The target is a bacterial plasmid stabilization protein: MQLEILESARDDLSTGFEFYARKEPWLGPYFLETVFSAIESLKLHAGAHRKVYGYHRALTDRFPYAIYYSYEPPRVRIRAVVDCRRDPSWISAHLRG

The starting antibody Fv, with heavy (H:) and light (L:) chains each numbered sequentially: VH: QVQLQESGPGLVKPSETLSLTCTVSGFSFNVFFSHWVRQAPGKGLEWLGVISLRGRTNYNTPFTSRLTISVDTSKNQFSLKLSSVTAADTAVYYCARLDFSFEFHWGQGTLVTVSS VL: EIVLTQSPDFQSVTPKEKVTITCRASQSVSKFLHWYQQKPDQSPKLLIKHASTLLSGIPSRFSGSGSGTDFTLTINSLEAEDAATYYCQQLFSTPYTFGQGTKLEIK

Predicted complex (target, then binder):
């Protein structure tokens, strides 16, 4: 299984990390470890998640974040990593471009 | 492969400002932490500070009044300025970038000597 | 600031022996501790991340264990090329401090 984190998702990870680190410095590492571990788990579990806005959506533990990805074996492409609480229209626009 | 290269003057006079630039080249994904670490001759590693892609900085406590780390994303560079240097600031200076897997990618290091 | 204290500071060891290096943190760093090897005139080389995860290309004789405040780096059957200085670093919170180092020499 080939995992690729697209540029948009890498930017999302950086944005999320900085958001939590501003609250408390130690929250940055916990956020990144939690979300990146969930991304890595897709090497084994890709394709099992329901599709939302045309992408598979995996939810993370401890943080209100979702991972949107496409699965075209043997590739898994991480498209976005966003706060689940954002407006649905914002999320769908973010996934388009 | 990601490669980091430190550049700047190898000799700085006491009381002046030490200024270094780290140039990032090669194949890379966006890493979010850019660090400076130094090592005085015969001594251990000393973490100096970090800057995020968005420019947020954290400095080691002894350096908060003298240290400035900045980033220039258009040039794929980040920089160190350490003001009011003394002989105690003589060290090998390393730049390093932390990736999303919590792995550091280190430069080769550059010796800066503070001497009259 | 989180202080990392390594033990021992220095050890002279015979090839093929098992070597254990410890790192004790002044407060919990969870699993966010890395181990590095540094040879003279070289930059540090990451061996183990997050206490126990061995990096690709690092010999399997290296292992790490621990969580919280007490961490151990083990070299199972030391080889001559392992003569170096070893550092722990915590990445739990800034400043991301290093231990003082452990120098290993071959007898």
């Amino acid at each position: 299984m080939q995992l690729e984190i697209l540029e948009s998702a890498r930017d999302d990870l950086s944005t999320g990390f900085e958001f939590y680190a501003r609250k408390e410095p130690w929250l940055g590492p916990y956020f990144l470890e939690t979300v990146f571990s969930a991304i890595e788990s897709l090497k084994l579990h890709a394709g099992a998640h329901r599709k939302v806005y045309g992408y598979h959506r995996a939810l993370t533990d401890r943080f209100p974040y979702a991972i949107y990805y496409s699965y075209e074996p043997p590739r898994v492409r991480i498209r976005a990593v966003v706060d689940c609480r954002r407006d649905p229209s914002w999320i769908s626009a973010h996934l388009r471009g | 492969q990601v490669q980091l290269q430190e550049s700047g003057p190898g000799l700085v006079k006491p009381s002046e400002t030490l200024s270094l630039t780290c140039t990032v080249s090669g194949f890379s994904f966006n890493v979010f932490f850019s660090h400076w670490v130094r090592q005085a001759p015969g001594k251990g590693l000393e973490w100096l500070g970090v800057i995020s892609l968005r420019g947020r900085t954290n400095y080691n406590t002894p350096f908060t009044s003298r240290l400035t780390i900045s980033v220039d994303t258009s040039k794929n560079q980040f920089s160190l300025k350490l003001s009011s240097v003394t002989a105690a600031d003589t060290a090998v200076y390393y730049c390093a970038r932390l990736d999303f897997s919590f792995e550091f990618h280190w430069g080769q290091g550059t010796l800066v000597t503070v001497s009259s | 600031e989180i202080v990392l204290t390594q033990s021992p500071d220095f050890q002279s060891v015979t090839p093929k022996e098992k070597v254990t290096i410890t790192c004790r943190a002044s407060q919990s760093v969870s699993k966010f501790l890395h181990w590095y090897q540094q040879k003279p005139d070289q930059s540090p080389k990451l061996l183990i991340k997050h206490a126990s995860t061995l990096l690709s290309g690092i010999p399997s004789r290296f292992s790490g264990s621990g969580s919280g405040t007490d961490f151990t780096l083990t070299i199972n059957s030391l080889e001559a090329e392992d003569a170096a200085t070893y550092y722990c670093q915590q990445l739990f919170s800034t400043p991301y401090t290093f231990g003082q180092g452990t120098k290993l020499e071959i007898k």

All structures and binding effects described here are computed predictions, not measurements.

Step 1 puts arginine in place of H:Leu53, in CDR-H2, and the modelled interface holds about level. The leucine only grazes target Ser14, whereas the arginine forms a salt bridge with target Asp11. That pairing alone brings no clear gain, so the starting design remains the baseline.

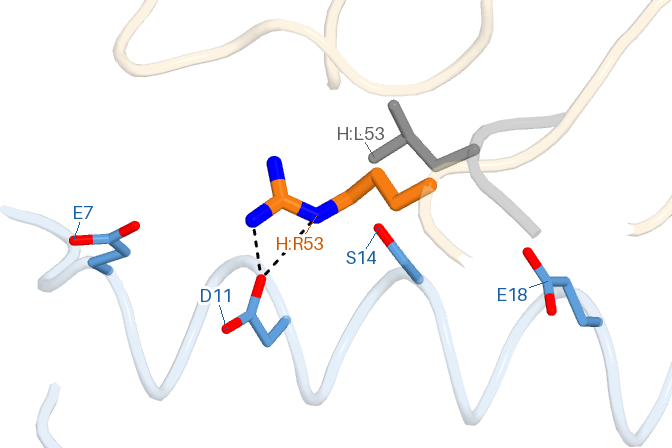
Arginine (orange) in place of H:Leu53 (gray), with target Glu7, Asp11, Ser14 and Glu18 (blue). Each close-up shows one of several predicted models, with close polar atoms joined by dashes; the text counts only contacts that most of the models share.

Step 2 combines arginine in place of H:Leu53, leucine in place of H:Phe102 and tyrosine in place of L:Phe92. The modelled interface improves, and all three enter the baseline. This time the arginine bridges to both target Glu7 and Asp11, despite the like charge of target Arg10 nearby. H:Leu102 in CDR-H3 keeps the hydrophobic contact with target Pro29 and Leu32, and L:Tyr92 in CDR-L3 still rests against target Trp26. The added salt bridge may help, but no single mutation can be credited.

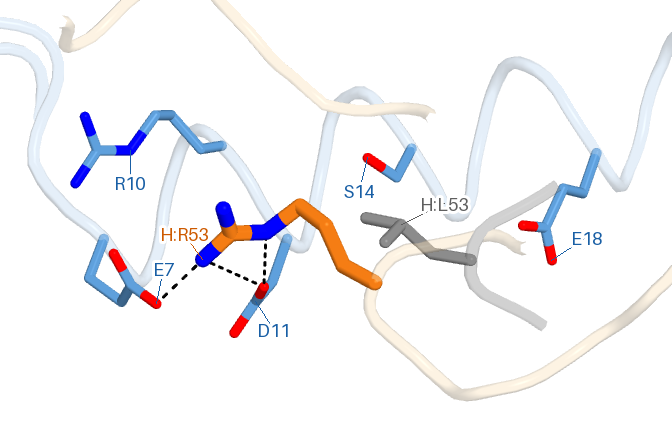
Arginine in place of H:Leu53, with target Glu7, Arg10 and Asp11.

Step 3 tries proline in place of H:Asn30, glycine in place of H:Phe32 and isoleucine in place of H:Phe100. The modelled interface deteriorates sharply. In the baseline, the two CDR-H1 residues touch target Phe36 and Leu32 respectively, while H:Phe100 in CDR-H3 lies against target Arg10, Leu13, Leu32 and Phe36. The variant cannot be placed reliably on the target, so lost aromatic packing and an altered loop shape are only possible causes.

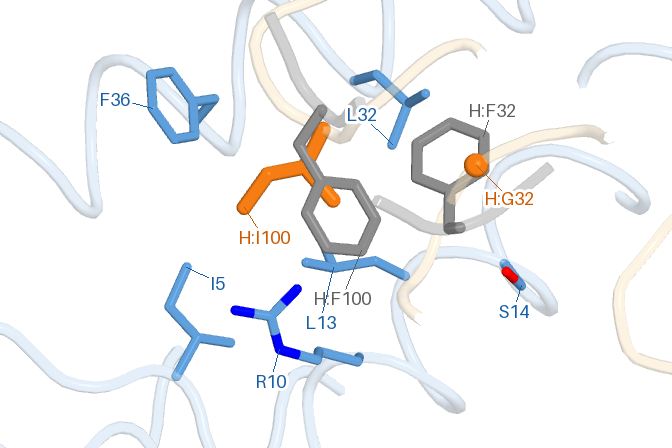
Isoleucine in place of H:Phe100 and glycine in place of H:Phe32, with target Arg10, Leu13, Leu32 and Phe36.

Step 4 introduces aspartate in place of H:Asn30 and tyrosine in place of L:Thr94, which improves the modelled interface. Both are kept. H:Asp30 trades the asparagine's contact with target Phe36 for a salt bridge to target Arg10. L:Tyr94 just brushes target Phe17, where the threonine has no consistent partner. The charge pair seems the likelier contributor, though neither mutation is tested alone.

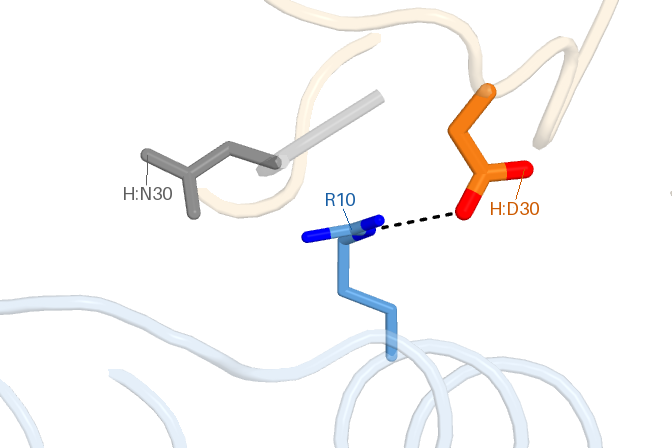
Aspartate in place of H:Asn30 beside target Arg10, with the old binder overlaid on the new pose.

In step 5, with phenylalanine in place of H:Ser101 and asparagine in place of L:Phe32, the modelled interface deteriorates severely. The serine sits against target Phe36, and L:Phe32 in CDR-L1 covers target Pro29, Tyr30 and Glu33. No trustworthy pose emerges for the variant. Crowding at the first site and loss of a hydrophobic ring at the second are both plausible.

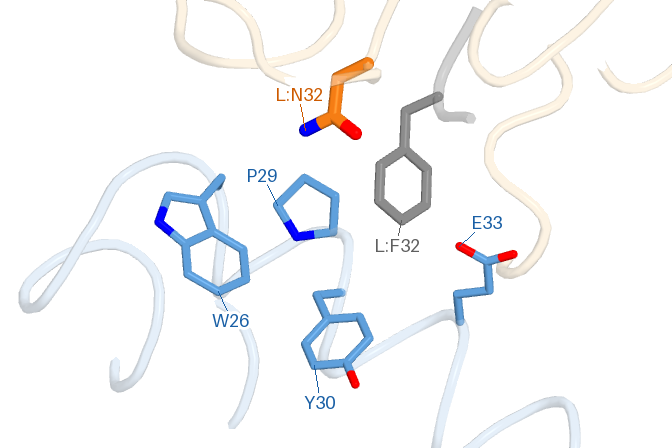
Asparagine in place of L:Phe32, with target Pro29, Tyr30 and Glu33.

Step 6 puts isoleucine in place of L:Tyr92. The modelled interface improves, giving a new baseline. The tyrosine contacts target Trp26 and Tyr30, while the isoleucine keeps only Trp26. An aliphatic side chain can evidently serve against this tryptophan, but the contacts do not explain the gain.

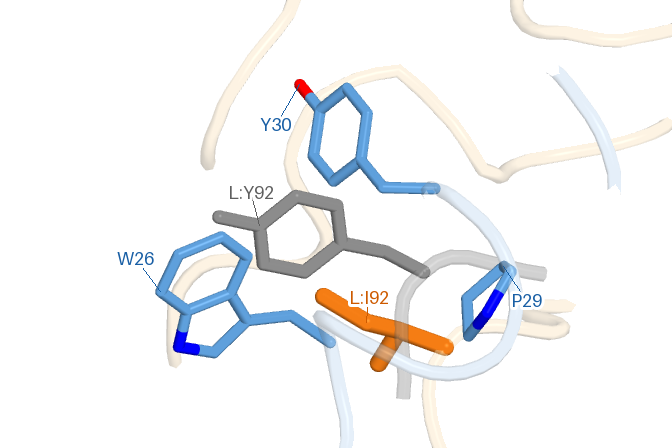
Isoleucine in place of L:Tyr92, with target Trp26, Pro29 and Tyr30.

Step 7 tests leucine in place of both H:Phe29 and H:Phe100, and the modelled interface deteriorates. H:Phe29 in CDR-H1 has packing and a backbone hydrogen bond with target Arg10, whereas its replacement meets target Ile5 instead. H:Leu100 holds target Leu13 and Phe36 but lets go of Arg10 and Leu32. H:Phe32 picks up target Leu13, apparently too little to offset the losses around Arg10.

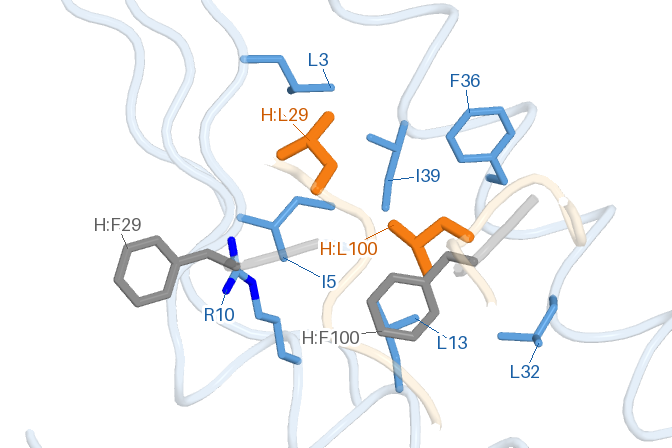
Leucines in place of H:Phe29 and H:Phe100, with target Ile5, Arg10, Leu13, Leu32 and Phe36.

Step 8 pairs leucine in place of H:Phe29 with tyrosine in place of L:Ile92. The modelled interface deteriorates again. The leucine loses the backbone hydrogen bond and scarcely reaches target Arg10, while the tyrosine stays on target Trp26. Either mutation may be responsible, since the second also undoes step 6.

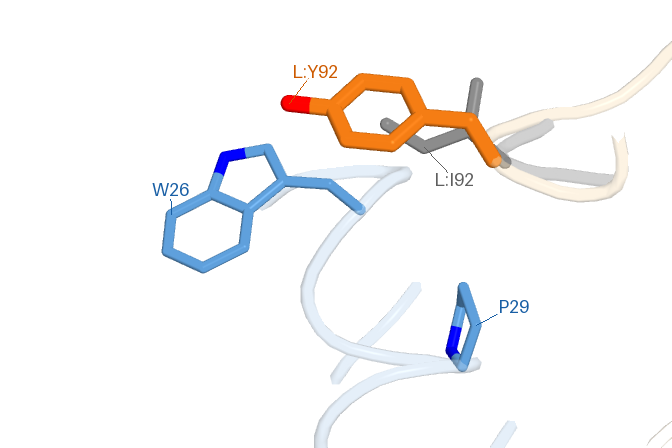
Tyrosine in place of L:Ile92, with target Trp26 and Pro29.

Step 9 brings arginine in place of H:Phe32 and glycine in place of H:Arg53, and the result is a deterioration of the modelled interface. Where the phenylalanine only skims target Ser14, H:Arg32 lies along target Glu7, Arg10 and Asp11, bridging to both acids but approaching a like charge. H:Gly53 gives up those same bridges, and H:Arg56 gains packing with target Glu18. The acids may be better served from position 53, or glycine may loosen the loop.

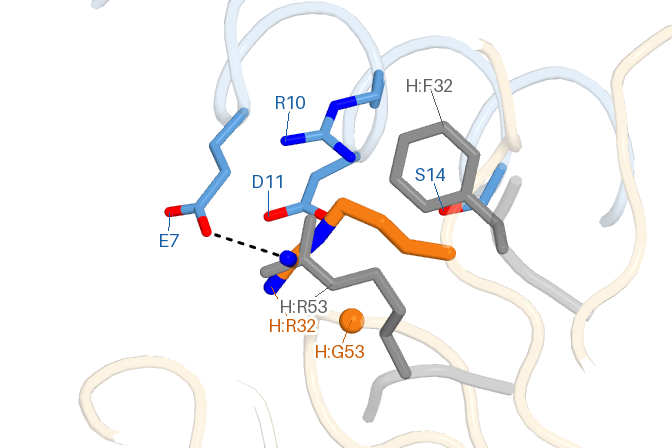
Arginine in place of H:Phe32 and glycine in place of H:Arg53, with target Glu7, Arg10 and Asp11.

Step 10 uses isoleucine in place of H:Phe100 and tyrosine in place of L:Phe32. The modelled interface deteriorates markedly. The isoleucine retains target Leu13 and Phe36 but not Arg10 or Leu32. The tyrosine keeps target Pro29 and hydrogen-bonds to target Glu33, yet leaves target Tyr30, which also loses its hydrogen bond with L:Ser30. Both sites shed contacts, so this step cannot separate their costs.

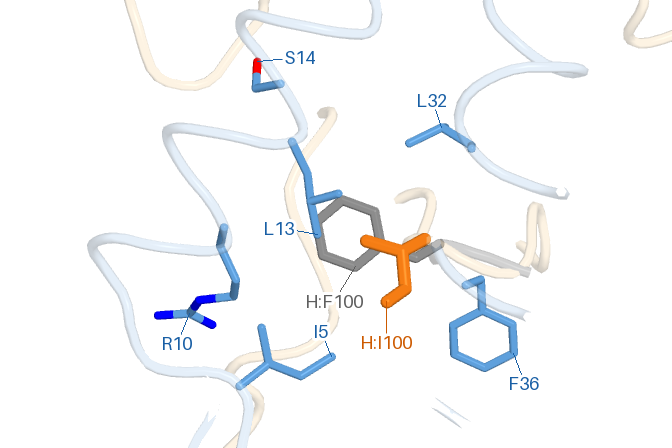
Isoleucine in place of H:Phe100, with target Arg10, Leu13, Leu32 and Phe36.

With tyrosine in place of L:Ile92 and alanine in place of L:Ser93, step 11 sees the modelled interface deteriorate. Contact with target Trp26 persists, and the alanine settles against target Pro25, which the serine hardly reaches. These contacts reveal no penalty, although the result agrees with the preference for isoleucine in step 6.

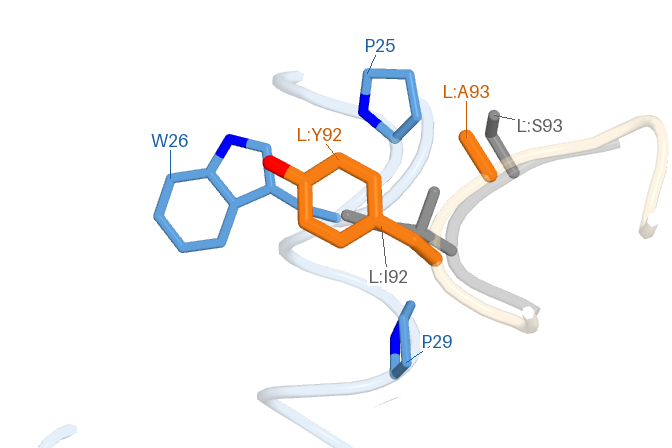
Tyrosine in place of L:Ile92 and alanine in place of L:Ser93, with target Pro25, Trp26 and Pro29.

Step 12 joins isoleucine in place of H:Phe100 with tyrosine in place of L:Ile92. The modelled interface improves, and the baseline takes both. H:Ile100 leaves target Arg10 and Leu32 but reaches Ile5 alongside Leu13 and Phe36, while L:Tyr92 stays on target Trp26. Nearby, H:Phe29 gains target Leu3 and Ile5, H:Asp30 gains a backbone hydrogen bond to target Arg10, and H:Arg53 no longer sits close to that arginine. The hydrogen bond from L:Ser30 to target Tyr30 is lost. Both mutations appear in earlier unfavorable combinations, so the gain probably depends on this wider repacking.

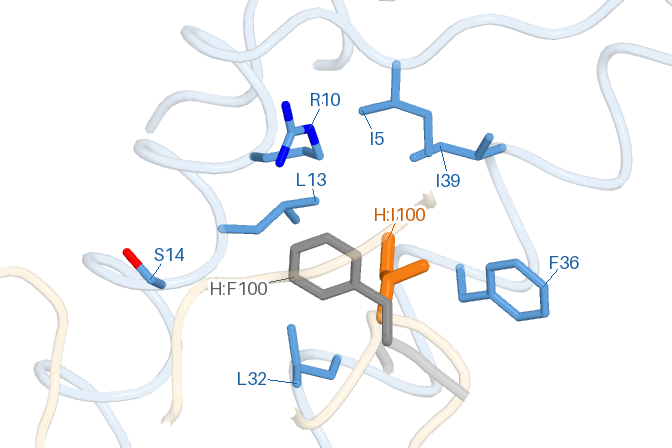
Isoleucine in place of H:Phe100, with target Ile5, Leu13 and Phe36.

Step 13 tries methionine in place of H:Leu98 and tyrosine in place of L:Phe32, and the modelled interface deteriorates steeply. Neither side chain at the CDR-H3 position makes lasting contact with the target. The tyrosine again exchanges packing against target Tyr30 for a hydrogen bond to target Glu33. H:Phe29 also loses target Leu3, H:Phe32 loses target Glu7, and H:Asp30 loses its backbone bond to target Arg10. The parallel with step 10 suggests that the added hydroxyl draws the ring off Tyr30, though this mutation is never isolated.

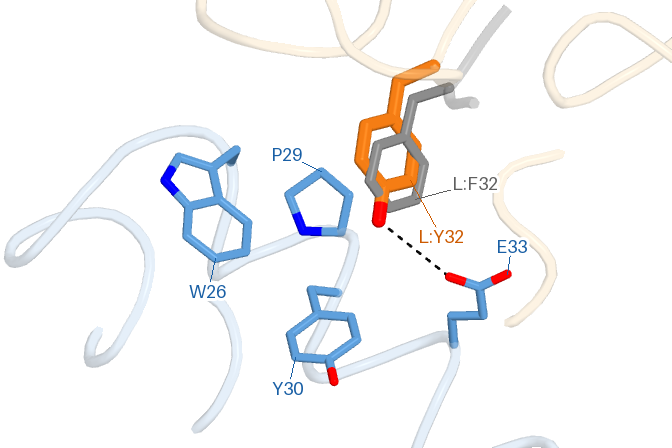
Tyrosine in place of L:Phe32, with target Pro29, Tyr30 and Glu33.

Step 14 puts aspartate in place of H:Arg56, in CDR-H2. A large deterioration of the modelled interface follows. The arginine forms a salt bridge with target Glu18 despite lying near target Arg22, whereas the aspartate sets a negative charge beside Glu18. Turning attraction into repulsion is the likely cause. Elsewhere, H:Arg53 loses packing with target Glu7, and H:Asp30 swaps its backbone bond to target Arg10 for a salt bridge.

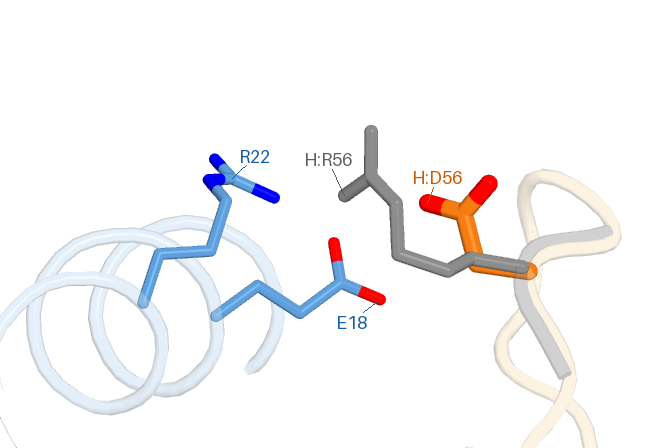
Aspartate in place of H:Arg56, with target Glu18 and Arg22.

Step 15 combines aspartate in place of H:Phe32 with isoleucine in place of L:Leu91. The modelled interface is essentially unchanged, and the baseline stands. The ring's packing along target Glu7, Arg10 and Asp11 gives way to a salt bridge with Arg10 and a like-charge approach to Glu7. Either residue at L:91 only grazes target Pro29. H:Arg53 closes on target Arg10 and H:Arg54 on target Ser14, while H:Phe29 leaves target Ile5 and H:Phe33 leaves target Glu18. Gains and losses appear to cancel.

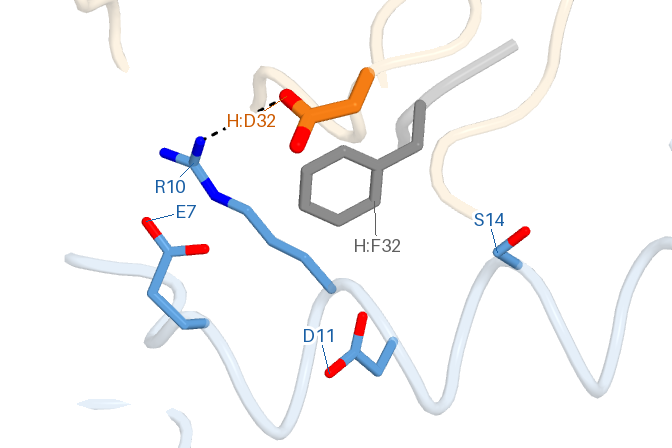
Aspartate in place of H:Phe32, with target Glu7, Arg10 and Asp11.

The best design comes from step 12 and is predicted to bind far better than the start. It carries H:Asp30, H:Arg53, H:Ile100, H:Leu102, L:Tyr92 and L:Tyr94: VH: QVQLQESGPGLVKPSETLSLTCTVSGFSFDVFFSHWVRQAPGKGLEWLGVISRRGRTNYNTPFTSRLTISVDTSKNQFSLKLSSVTAADTAVYYCARLDISLEFHWGQGTLVTVSS VL: EIVLTQSPDFQSVTPKEKVTITCRASQSVSKFLHWYQQKPDQSPKLLIKHASTLLSGIPSRFSGSGSGTDFTLTINSLEAEDAATYYCQQLYSYPYTFGQGTKLEIK

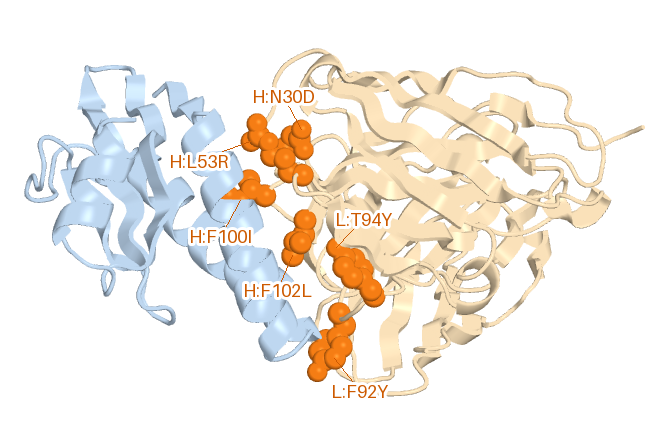
The final complex, with the target pale blue, the binder pale orange and side chains that differ from the start as orange spheres.

The predictions favor a binder that matches the target's acidic patch and covers its hydrophobic surface. Arginines at H:53, H:54 and H:56 pair with target Glu7, Asp11 and Glu18, while H:Asp30 engages target Arg10 and L:Lys31 bridges to target Glu33. Nonpolar side chains at H:29, H:100 and H:102 cover target Leu3, Ile5, Leu13, Pro29, Leu32 and Phe36, and L:Phe32 lies on target Pro29 and Tyr30. Isoleucine or tyrosine at L:92 suits target Trp26, with the choice apparently depending on the rest of the design.

The clearest thing to avoid is an acid at H:56. On evidence from combined mutations only, the predictions also disfavor asparagine or tyrosine at L:32, leucine at H:29, and moving the positive charge from H:53 to H:32.